A small helical binder against a DUF3168 domain-containing protein

Target, a DUF3168 domain-containing protein from Pseudomonadota: MAEADIIGAIVAVLKADADVVAEVGQNVFGGELPKDVASTGPIRCVLVQPSGGVSLAAGTFSETDTQRFDLYAYGQTLIEANGLRSLCRRALTGVRRQLAAGCLIHWIEPAGGFATGRDPDTAWPFAFQSFQVLHALKEV
Starting binder, 92 residues: HMTFKEIVNELFDAFENGASLEEIKEMLKRHVDSGALESSEEVEDFSYILDDAAKKLYKKYEGNPGKRHQFKIVFRAISNGLSDLLSDLEEQ

Predicted complex (target, then binder):
């Protein structure tokens, strides 16, 4: 029985958006920043994680009709990071019944406000926002 | 001859008026049995119209978590049924 990979689907949505790609290229990551990226200093990139840092390996998405995820937009300044977050928000909230990475996404909406800061591990400027996604429970 | 938009409105009006999940599923089944949604293209067209209407209702209920939860259950059941129908049509 195949379960939808919603984080992979969100990454695919962002990588398909022309404005996001113009800012970060293929630097959209699910789960954790790659070690080689994290060790080099701030670049413009996007990280998508399950809310609260819970691993998707536990199958949480297969058991609910909505999921929360967190988005971190990174840049060399807080202004750049927040601009990237805003582009990602537009790309995500524009989804209307879209198949991405084998997952049918009905829609995505913000789950609250946003925040900015510096990553405690890398010191990179970031902008953070949580979202909720309504998606099919199984791979399509 | 009901349009896809009219069918969607019928389903969601029934939900708003307190119809059970089973009543709503039976309503959709009647339309399918009567010849609606006979091709993959029709199922996809209907699904876009359904999702657009569902998003509006979901937003309408943002101040009512109980109704929002009930709606999500109904919407997911309809969406799963359409996915099953699409799979059946593609296996022909």
């Amino acid at each position: 029985m195949a379960e939808a990979d919603i984080i992979g689907a969100i990454v695919a949505v962002l990588k398909a958006d022309a404005d996001v790609v113009a800012e970060v290229g293929q630097n959209v990551f699910g789960g954790e920043l790659p070690k080689d990226v994290a060790s080099t200093g701030p670049i413009r990139c996007v990280l998508v994680q399950p809310s609260g840092g819970v691993s998707l390996a536990a199958g949480t998405f297969s058991e609910t009709d909505t999921q929360r995820f967190d988005l971190y937009a990174y840049g060399q300044t807080l202004i750049e990071a927040n601009g990237l977050r805003s582009l990602c928000r537009r790309a995500l909230t524009g989804v209307r019944r879209q198949l991405a990475a084998g997952c049918l996404i009905h829609w995505i909406e913000p789950a609250g406000g946003f925040a900015t800061g510096r990553d405690p591990d890398t010191a990179w400027p970031f902008a953070f926002q949580s979202f909720q996604v309504l998606h099919a429970l199984k791979e399509v | 001859h009901m349009t896809f938009k009219e069918i969607v409105n019928e389903l969601f009006d029934a939900f708003e008026n307190g119809a059970s999940l089973e009543e709503i599923k039976e309503m959709l089944k009647r339309h399918v049995d009567s010849g609606a949604l006979e091709s993959s293209e029709e199922v996809e067209d209907f699904s876009y119209i359904l999702d657009d209407a569902a998003k509006k209702l979901y937003k309408k209920y943002e101040g009512n978590p109980g109704k929002r939860h009930q709606f999500k259950i109904v919407f997911r059941a309809i969406s799963n049924g359409l996915s099953d129908l699409l799979s059946d049509l593609e296996e022909q």

The structures and binding effects described here were all inferred by computation; none was observed in an experiment. Whether any of these binders attaches to the real protein is unknown.

The site combines strand residues Arg97, His106, Trp107, Glu109, Gln132, Leu134 and His135 of the target with loop residues Glu63, Thr64, Asp65, Thr66, Arg96, Ala136 and Leu137. It therefore offers an aromatic and aliphatic surface bordered by both positive and negative charge. The modelled placement of the starting binder was too uncertain for any of its residues to be assigned a contact. Each step below altered one or two binder residues and was compared with the running best, which at first was the starting binder.

Step 1. The mutations were Glu44Leu in helix 3 and Ser79Asn in helix 4 of the binder. The first exchanged an acid for an aliphatic side chain; the second enlarged a small polar one. Neither original residue had a dependable contact. The Glu44Leu/Ser79Asn variant, set against the running best, was predicted to be a weaker binder of the target. Its placement remained uncertain, so the contacts offer no explanation, and neither mutation can be singled out. The starting binder was retained.

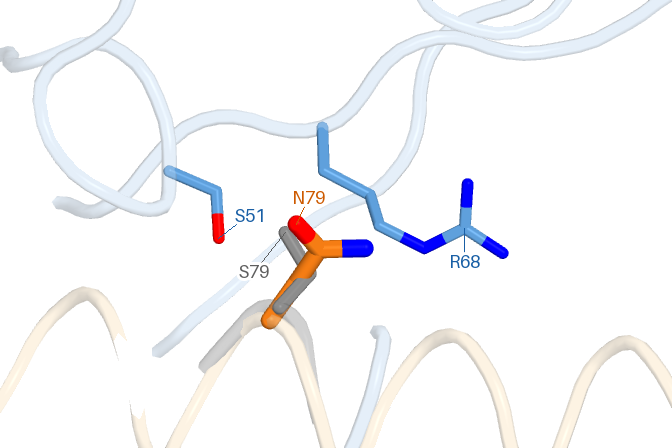
Ser79Asn on the binder, with target residues Ser51 and Arg68 drawn; the old side chain is gray, the new one orange and the target blue. Only one of the repeated predictions is pictured each time, with dashes for its possible hydrogen bonds; some don't hold up in repeat predictions, and the text doesn't count them.

Step 2. Tyr48 in helix 3 and Ile73 in helix 4 were both replaced by basic residues, giving Tyr48Arg/Ile73Lys. No contact could be assigned to either original side chain. The binder was changed by this pair, and what followed for predicted binding was impairment. The new side chains had no reliable partners either. Two added positive charges may suit a site containing arginines poorly, but that is only an inference, and the pair was not separated. The running best did not change.

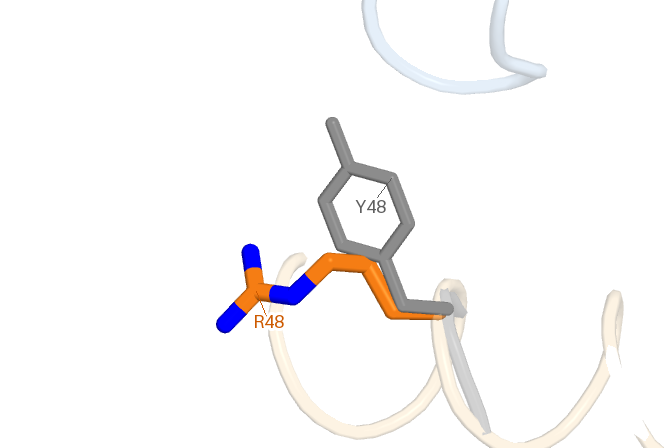
Tyr48Arg on the binder, with no target residue close enough to be drawn.

Step 3. Lys55Glu in helix 3 reversed a charge, and Ile73Asn in helix 4 replaced an aliphatic side chain with a polar amide. The contacts of Lys55 and Ile73 were still undefined. Assuming the binder acquired Lys55Glu/Ile73Asn, the complex with the target was expected to be less stable. No trustworthy contacts appeared for Glu55 or Asn73, so the cause remains open. Both mutations were set aside.

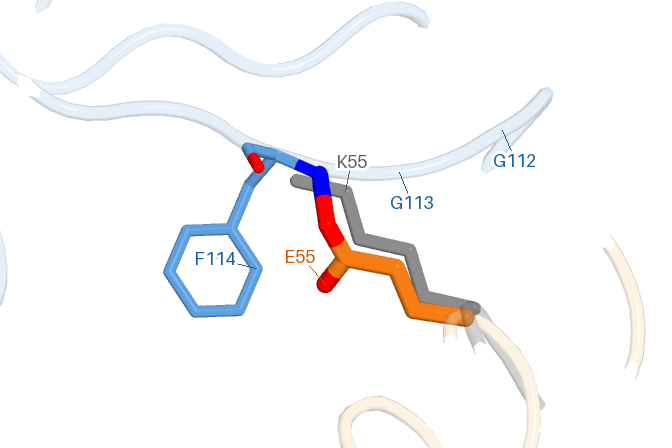
Lys55Glu on the binder, with target residues Gly112, Gly113 and Phe114 drawn.

Step 4. Asp52Met and Lys55Val, both in helix 3, exchanged two charged residues for hydrophobic ones. Neither Asp52 nor Lys55 had an established contact. For the Asp52Met/Lys55Val variant, the predicted strength of binding shrank. Met52 and Val55 could not be placed reliably against the target, so nothing shows which replacement was costly, or why. The starting binder continued as the running best.

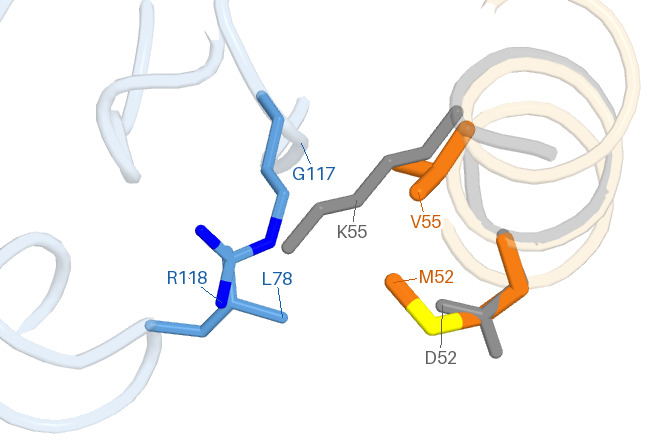
Asp52Met and Lys55Val on the binder, with target residues Leu78, Gly117 and Arg118 drawn.

Step 5. Ala54Phe put a large aromatic ring in helix 3, while Phe75Ile removed one from helix 4. The original residues again lacked assignable contacts. It seemed that the Ala54Phe/Phe75Ile variant would bind the target less strongly than the running best. The placement was no clearer than before, and the effects of adding one ring and losing another cannot be told apart. Neither mutation was kept.

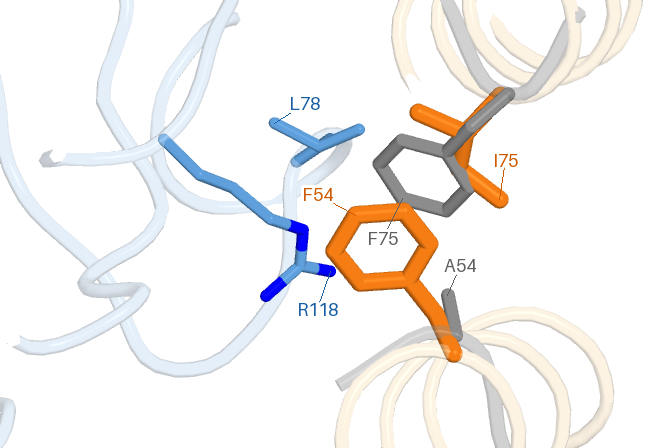
Ala54Phe and Phe75Ile on the binder, with target residues Leu78 and Arg118 drawn.

Step 6. Lys55Phe, made alone, replaced a long basic side chain in helix 3 with an aromatic one. Lys55 had no dependable contact beforehand. It was Lys55Phe whose consequences for binding were computed here: predicted binding improved greatly. The complex now had a well-defined modelled placement, with Phe55 lying against target residues Arg96 and Trp107. A likely reason is that an aromatic ring suits the tryptophan surface, and no longer brings a positive charge close to Arg96. Lys55Phe was carried forward, and later contacts are described from this clearer model.

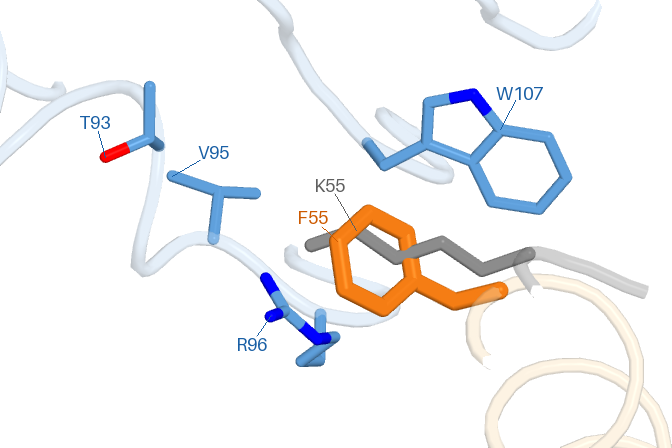
Lys55Phe on the binder, with target residues Thr93, Val95, Arg96 and Trp107 drawn.

Step 7. Asp51Asn and Ala54Val were both in helix 3. Asp51 had contacted target residues Arg97 and His106, forming a salt bridge with the arginine and a hydrogen bond with the histidine; Ala54 had rested against Trp107. The Asp51Asn/Ala54Val variant, set against the running best, was predicted to be a much weaker binder of the target. The defined placement was lost. Asparagine lacks the negative charge needed for the salt bridge, which may have contributed, but the larger Val54 could also have mattered. The running best kept Asp51 and Ala54.

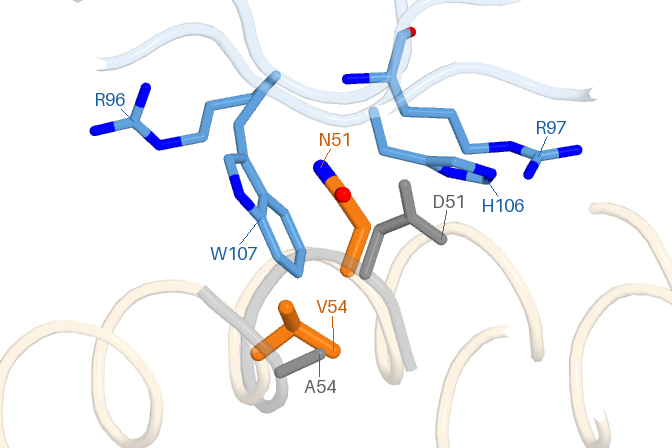
Asp51Asn and Ala54Val on the binder, with target residues Arg96, Arg97, His106 and Trp107 drawn.

Step 8. Phe55Ser in helix 3 and Phe75Met in helix 4 removed two aromatic rings. Phe55 had met target residues Arg96 and Trp107, while Phe75 had covered His106, Trp107 and Leu134. The binder was changed by Phe55Ser/Phe75Met, and what followed for predicted binding was severe impairment. No reliable placement remained for either new side chain. Losing aromatic surface beside Trp107 is a plausible cause, though the two losses were not separated. Both phenylalanines stayed in the running best.

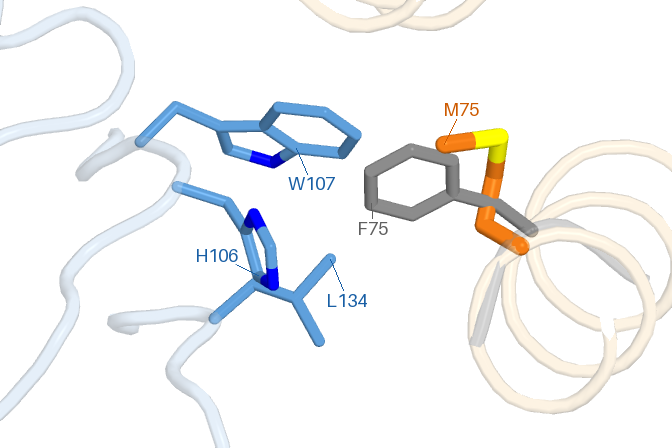
Phe75Met on the binder, with target residues His106, Trp107 and Leu134 drawn.

Step 9. Lys72Leu and Ser79Asn were made together in helix 4. Lys72 had lain against target residue Thr66, and Ser79 had only grazed His106. Assuming the binder acquired Lys72Leu/Ser79Asn, the complex with the target was expected to be more stable. Leu72 now covered target residue Leu134, while Asn79 lightly touched Arg97 and His106. Elsewhere, binder residue Lys59 gained a salt bridge with Glu109. The pairing of two aliphatic side chains probably helped, but the gain belongs to the pair as tested. Both mutations were carried forward.

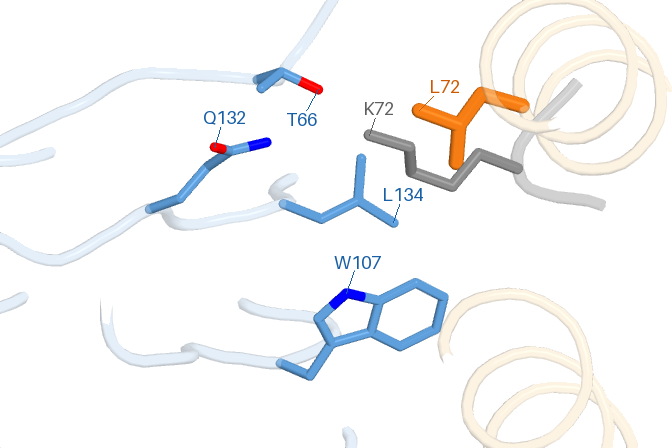
Lys72Leu on the binder, with target residues Thr66, Trp107, Gln132 and Leu134 drawn.

Step 10. Arg68Ile replaced a basic residue in helix 4 with an aliphatic one. Arg68 had formed a salt bridge with target residue Glu109. For the Arg68Ile variant, the predicted strength of binding shrank. Ile68 made no lasting contact with the target. Binder residue Glu62 now lay near the like-charged Glu109, and Arg76 lost its hydrogen bond to the backbone of His135 and its contact with Leu137. The likely reason is the loss of a positive charge opposite Glu109. Arg68 was retained.

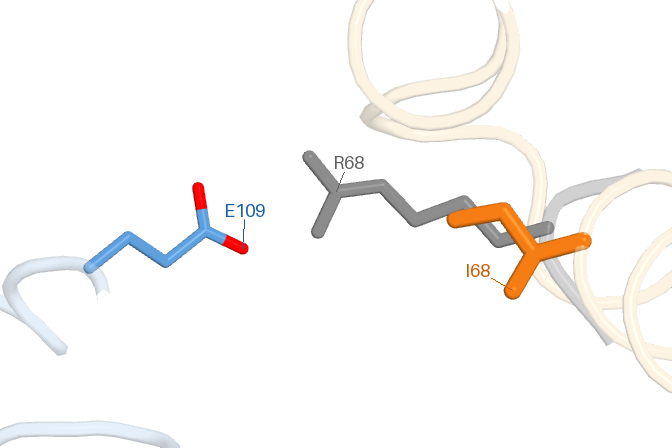
Arg68Ile on the binder, with target residue Glu109 drawn.

Step 11. Phe75Glu, made alone in helix 4, exchanged an aromatic ring for a negative charge. Phe75 had been in contact with target residues His106, Trp107 and Leu134. It seemed that the Phe75Glu variant would bind the target far less strongly than the running best. The modelled placement became unreliable, leaving no dependable contact for Glu75. An acidic side chain is presumably a poor substitute for a ring beside Trp107 and Leu134. The running best kept Phe75.

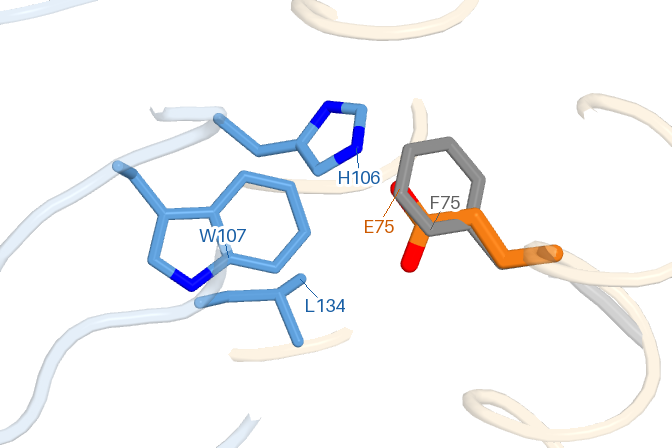
Phe75Glu on the binder, with target residues His106, Trp107 and Leu134 drawn.

Step 12. Arg76Lys in helix 4 kept the positive charge but changed the side chain carrying it. Arg76 had hydrogen-bonded to the backbone of target residues Glu63 and His135, and had also lain against Glu63 and Leu137. It was Arg76Lys whose consequences for binding were computed here: predicted binding worsened. Lys76 hydrogen-bonded to the backbone of Thr64 and rested against that residue alone. Charge was evidently not enough in the model; the smaller set of contacts probably explains the loss. Arg76 remained.

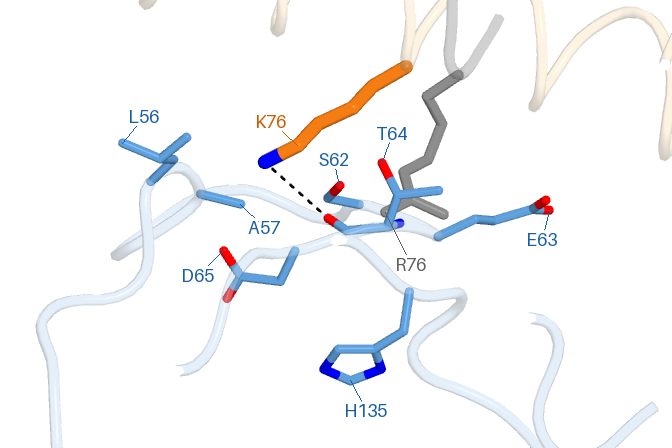
Arg76Lys on the binder, with target residues Leu56, Ala57, Ser62, Glu63, Thr64, Asp65 and His135 drawn.

Step 13. Phe75Trp substituted a larger aromatic side chain in helix 4. Phe75 had covered target residues His106, Trp107 and Leu134. The Phe75Trp variant, set against the running best, was predicted to be a much weaker binder of the target. Trp75 kept all three contacts and added Thr64. Around it, however, the Arg68 salt bridge with Glu109, the contact of Leu72 with Leu134, and the Arg76 hydrogen bond to the backbone of His135 disappeared, while Arg76 gained a hydrogen bond to Ser62. The larger side chain may have disturbed its neighbors. Phe75 was kept.

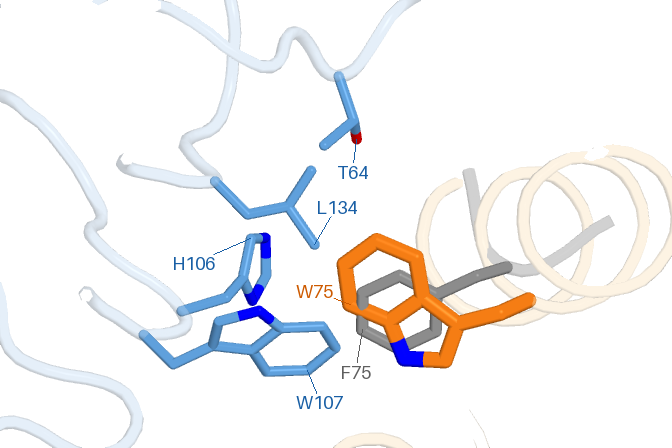
Phe75Trp on the binder, with target residues Thr64, His106, Trp107 and Leu134 drawn.

Step 14. Tyr58Leu in helix 3 removed an aromatic ring and its hydroxyl group. Tyr58 had lain against target residues Trp107 and Glu109, and had hydrogen-bonded to Glu109. The binder was changed by Tyr58Leu, and what followed for predicted binding was severe impairment. Leu58 still touched Trp107 but not Glu109, and the whole binder shifted on the target. Leucine cannot replace the tyrosine's side-chain hydrogen bond, a likely part of the loss. Tyr58 stayed in the running best.

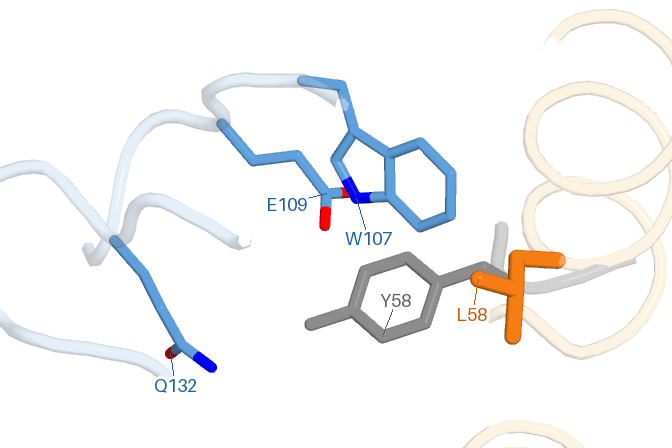
Tyr58Leu on the binder, with target residues Trp107, Glu109 and Gln132 drawn.

Step 15. Phe75Asn put a small polar amide in helix 4 where a ring had met target residues His106, Trp107 and Leu134. Assuming the binder acquired Phe75Asn, the complex with the target was expected to be far less stable. Asn75 formed a hydrogen bond with Trp107, but the binder shifted. Tyr48 moved from Arg97 to Arg96, Asp51 lost its contact and salt bridge with Arg97, and Asn80 gained a hydrogen bond to Thr64. One polar contact probably could not compensate for the lost hydrophobic surface. The mutation was dropped.

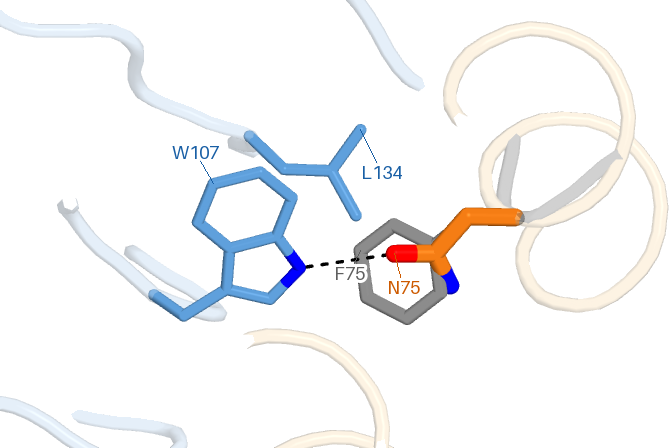
Phe75Asn on the binder, with target residues Trp107 and Leu134 drawn.

Step 16. Leu72Met in helix 4 exchanged one hydrophobic side chain for a longer, more flexible one. Leu72 had rested against target residue Leu134. For the Leu72Met variant, the predicted strength of binding shrank. Met72 kept Leu134 and added Trp107, yet Arg68 lost its salt bridge with Glu109, and Arg76 lost its hydrogen bond to the backbone of His135 and its contact with Leu137. These surrounding losses may outweigh the local gain. Leu72 was retained.

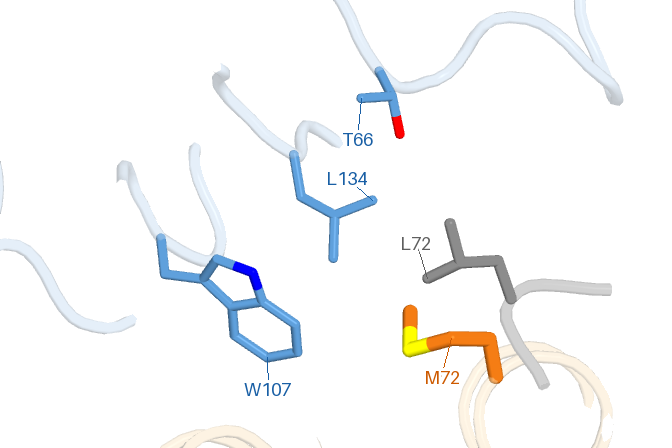
Leu72Met on the binder, with target residues Thr66, Trp107 and Leu134 drawn.

Step 17. Tyr48His and Ala54Gly were made together in helix 3. Tyr48 had lain against target residue Arg97, and Ala54 against Trp107. It seemed that the Tyr48His/Ala54Gly variant would bind the target more strongly than the running best. His48 kept the contact with Arg97, while Gly54 made only slight contact with Trp107. Elsewhere, Tyr58 gained a contact with Thr66, and Asn79 a hydrogen bond to Arg97. These additions may account for the gain, but the contacts do not show which mutation produced it. Both were carried forward.

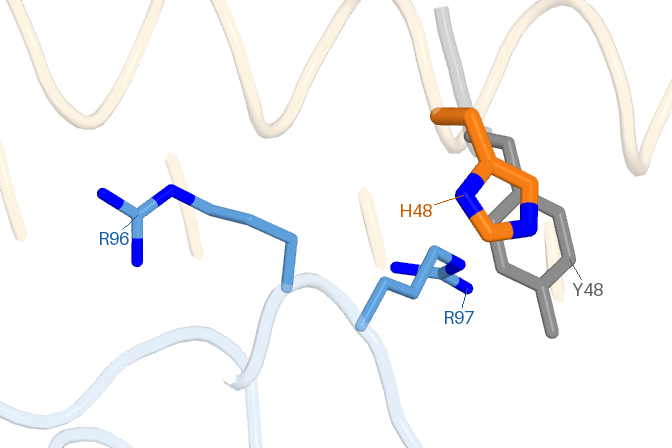
Tyr48His on the binder, with target residues Arg96 and Arg97 drawn.

Step 18. Glu44Ile in helix 3 and Leu72Lys in helix 4 exchanged an acid for an aliphatic residue and an aliphatic residue for a base. Glu44 had made slight contact with target residue Arg97; Leu72 had lain against Asp65 and Leu134. It was Glu44Ile/Leu72Lys whose consequences for binding were computed here: predicted binding worsened greatly. Lys72 formed a salt bridge with Asp65 and still touched Leu134, but Ile44 had no lasting contact. The binder shifted, costing Tyr58 its contact with Thr66 and hydrogen bond to Gln132, and Arg76 its hydrogen bond to the backbone of His135. The new salt bridge evidently did not offset the pair's other effects. Neither mutation was kept.

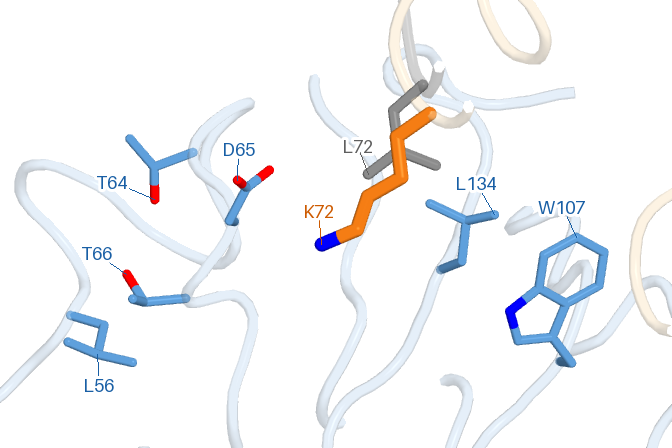
Leu72Lys on the binder, with target residues Leu56, Thr64, Asp65, Thr66, Trp107 and Leu134 drawn.

Step 19. Lys59Gln in helix 3 removed a positive charge, and Ile73Leu in helix 4 changed the shape of an aliphatic side chain. Lys59 had formed a salt bridge with target residue Glu109, and Ile73 had rested against Thr64. The Lys59Gln/Ile73Leu variant, set against the running best, was predicted to be a much weaker binder of the target. Neither new residue kept a lasting contact. Tyr58 lost its contact with Thr66 and its hydrogen bonds to Glu109 and Gln132, although Glu44 gained a salt bridge with Arg97. Neutral glutamine cannot replace the lysine's salt bridge, a probable contributor, but the pair was not separated. The running best was unchanged.

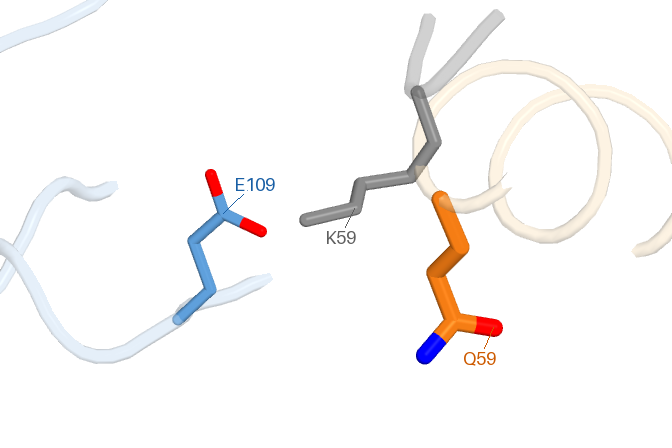
Lys59Gln on the binder, with target residue Glu109 drawn.

The overall best was therefore the binder from step 17, carrying Tyr48His, Ala54Gly, Lys55Phe, Lys72Leu and Ser79Asn. Its predicted binding was far stronger than that of the starting binder, and its modelled interface was well defined.

Final binder: HMTFKEIVNELFDAFENGASLEEIKEMLKRHVDSGALESSEEVEDFSHILDDAGFKLYKKYEGNPGKRHQFLIVFRAINNGLSDLLSDLEEQ

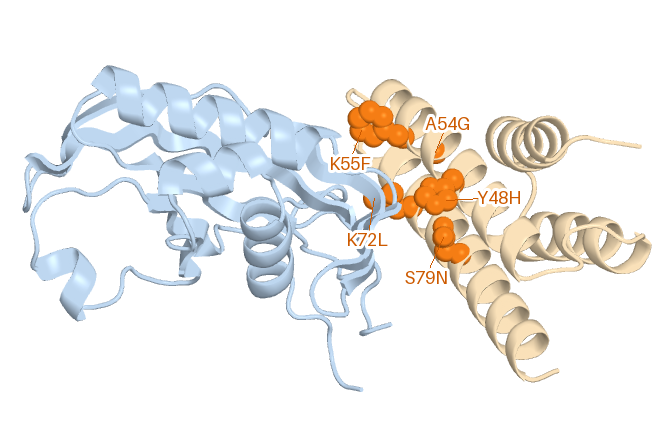
The whole final complex, with the target pale blue, the binder pale orange and the side chains that differ from the starting binder shown as orange spheres.

What this target wants from a binder, as far as the predictions show, is an aromatic and aliphatic center surrounded by well-matched polar contacts. Position 75 gives the clearest lesson. Phenylalanine there covers His106, Trp107 and Leu134, and glutamate, asparagine and even the larger tryptophan were each predicted to be much worse when tested alone. Position 55 also favors phenylalanine, against Arg96 and Trp107; that gain was isolated, whereas the less favorable glutamate, valine and serine variants each included a second mutation.

Position 72 favors leucine against Leu134. Methionine alone was worse, while the evidence against lysine comes from paired changes. Position 58 favors tyrosine, which combines an aromatic surface for Trp107 with hydrogen bonds to Glu109 and Gln132; leucine alone lost much of this.

Around that center, the predictions favor positive charge facing Glu109. Arg68 was supported by a single mutation, Lys59 only by a pair. Arginine is preferred at position 76, where it reaches the target backbone and lysine was not an equal substitute. An acid at position 51 suits Arg97 and His106, although its replacement was tested only alongside a change at position 54.

Other lessons are less certain. Histidine at 48 with glycine at 54, and asparagine at 79 with leucine at 72, were favorable as pairs. Asparagine at 79 had accompanied a weaker prediction when paired with Glu44Leu, so its value may depend on its surroundings. Isoleucine at 73 was never replaced alone, but every pair that changed it was worse.

The predictions advise against putting charged or small polar residues in the aromatic center, removing the charges that face Glu109 and Arg97, or assuming that a larger side chain or one new contact is a gain. Several variants kept or added a local contact while losing others nearby, so a mutation here is best judged by the whole interface.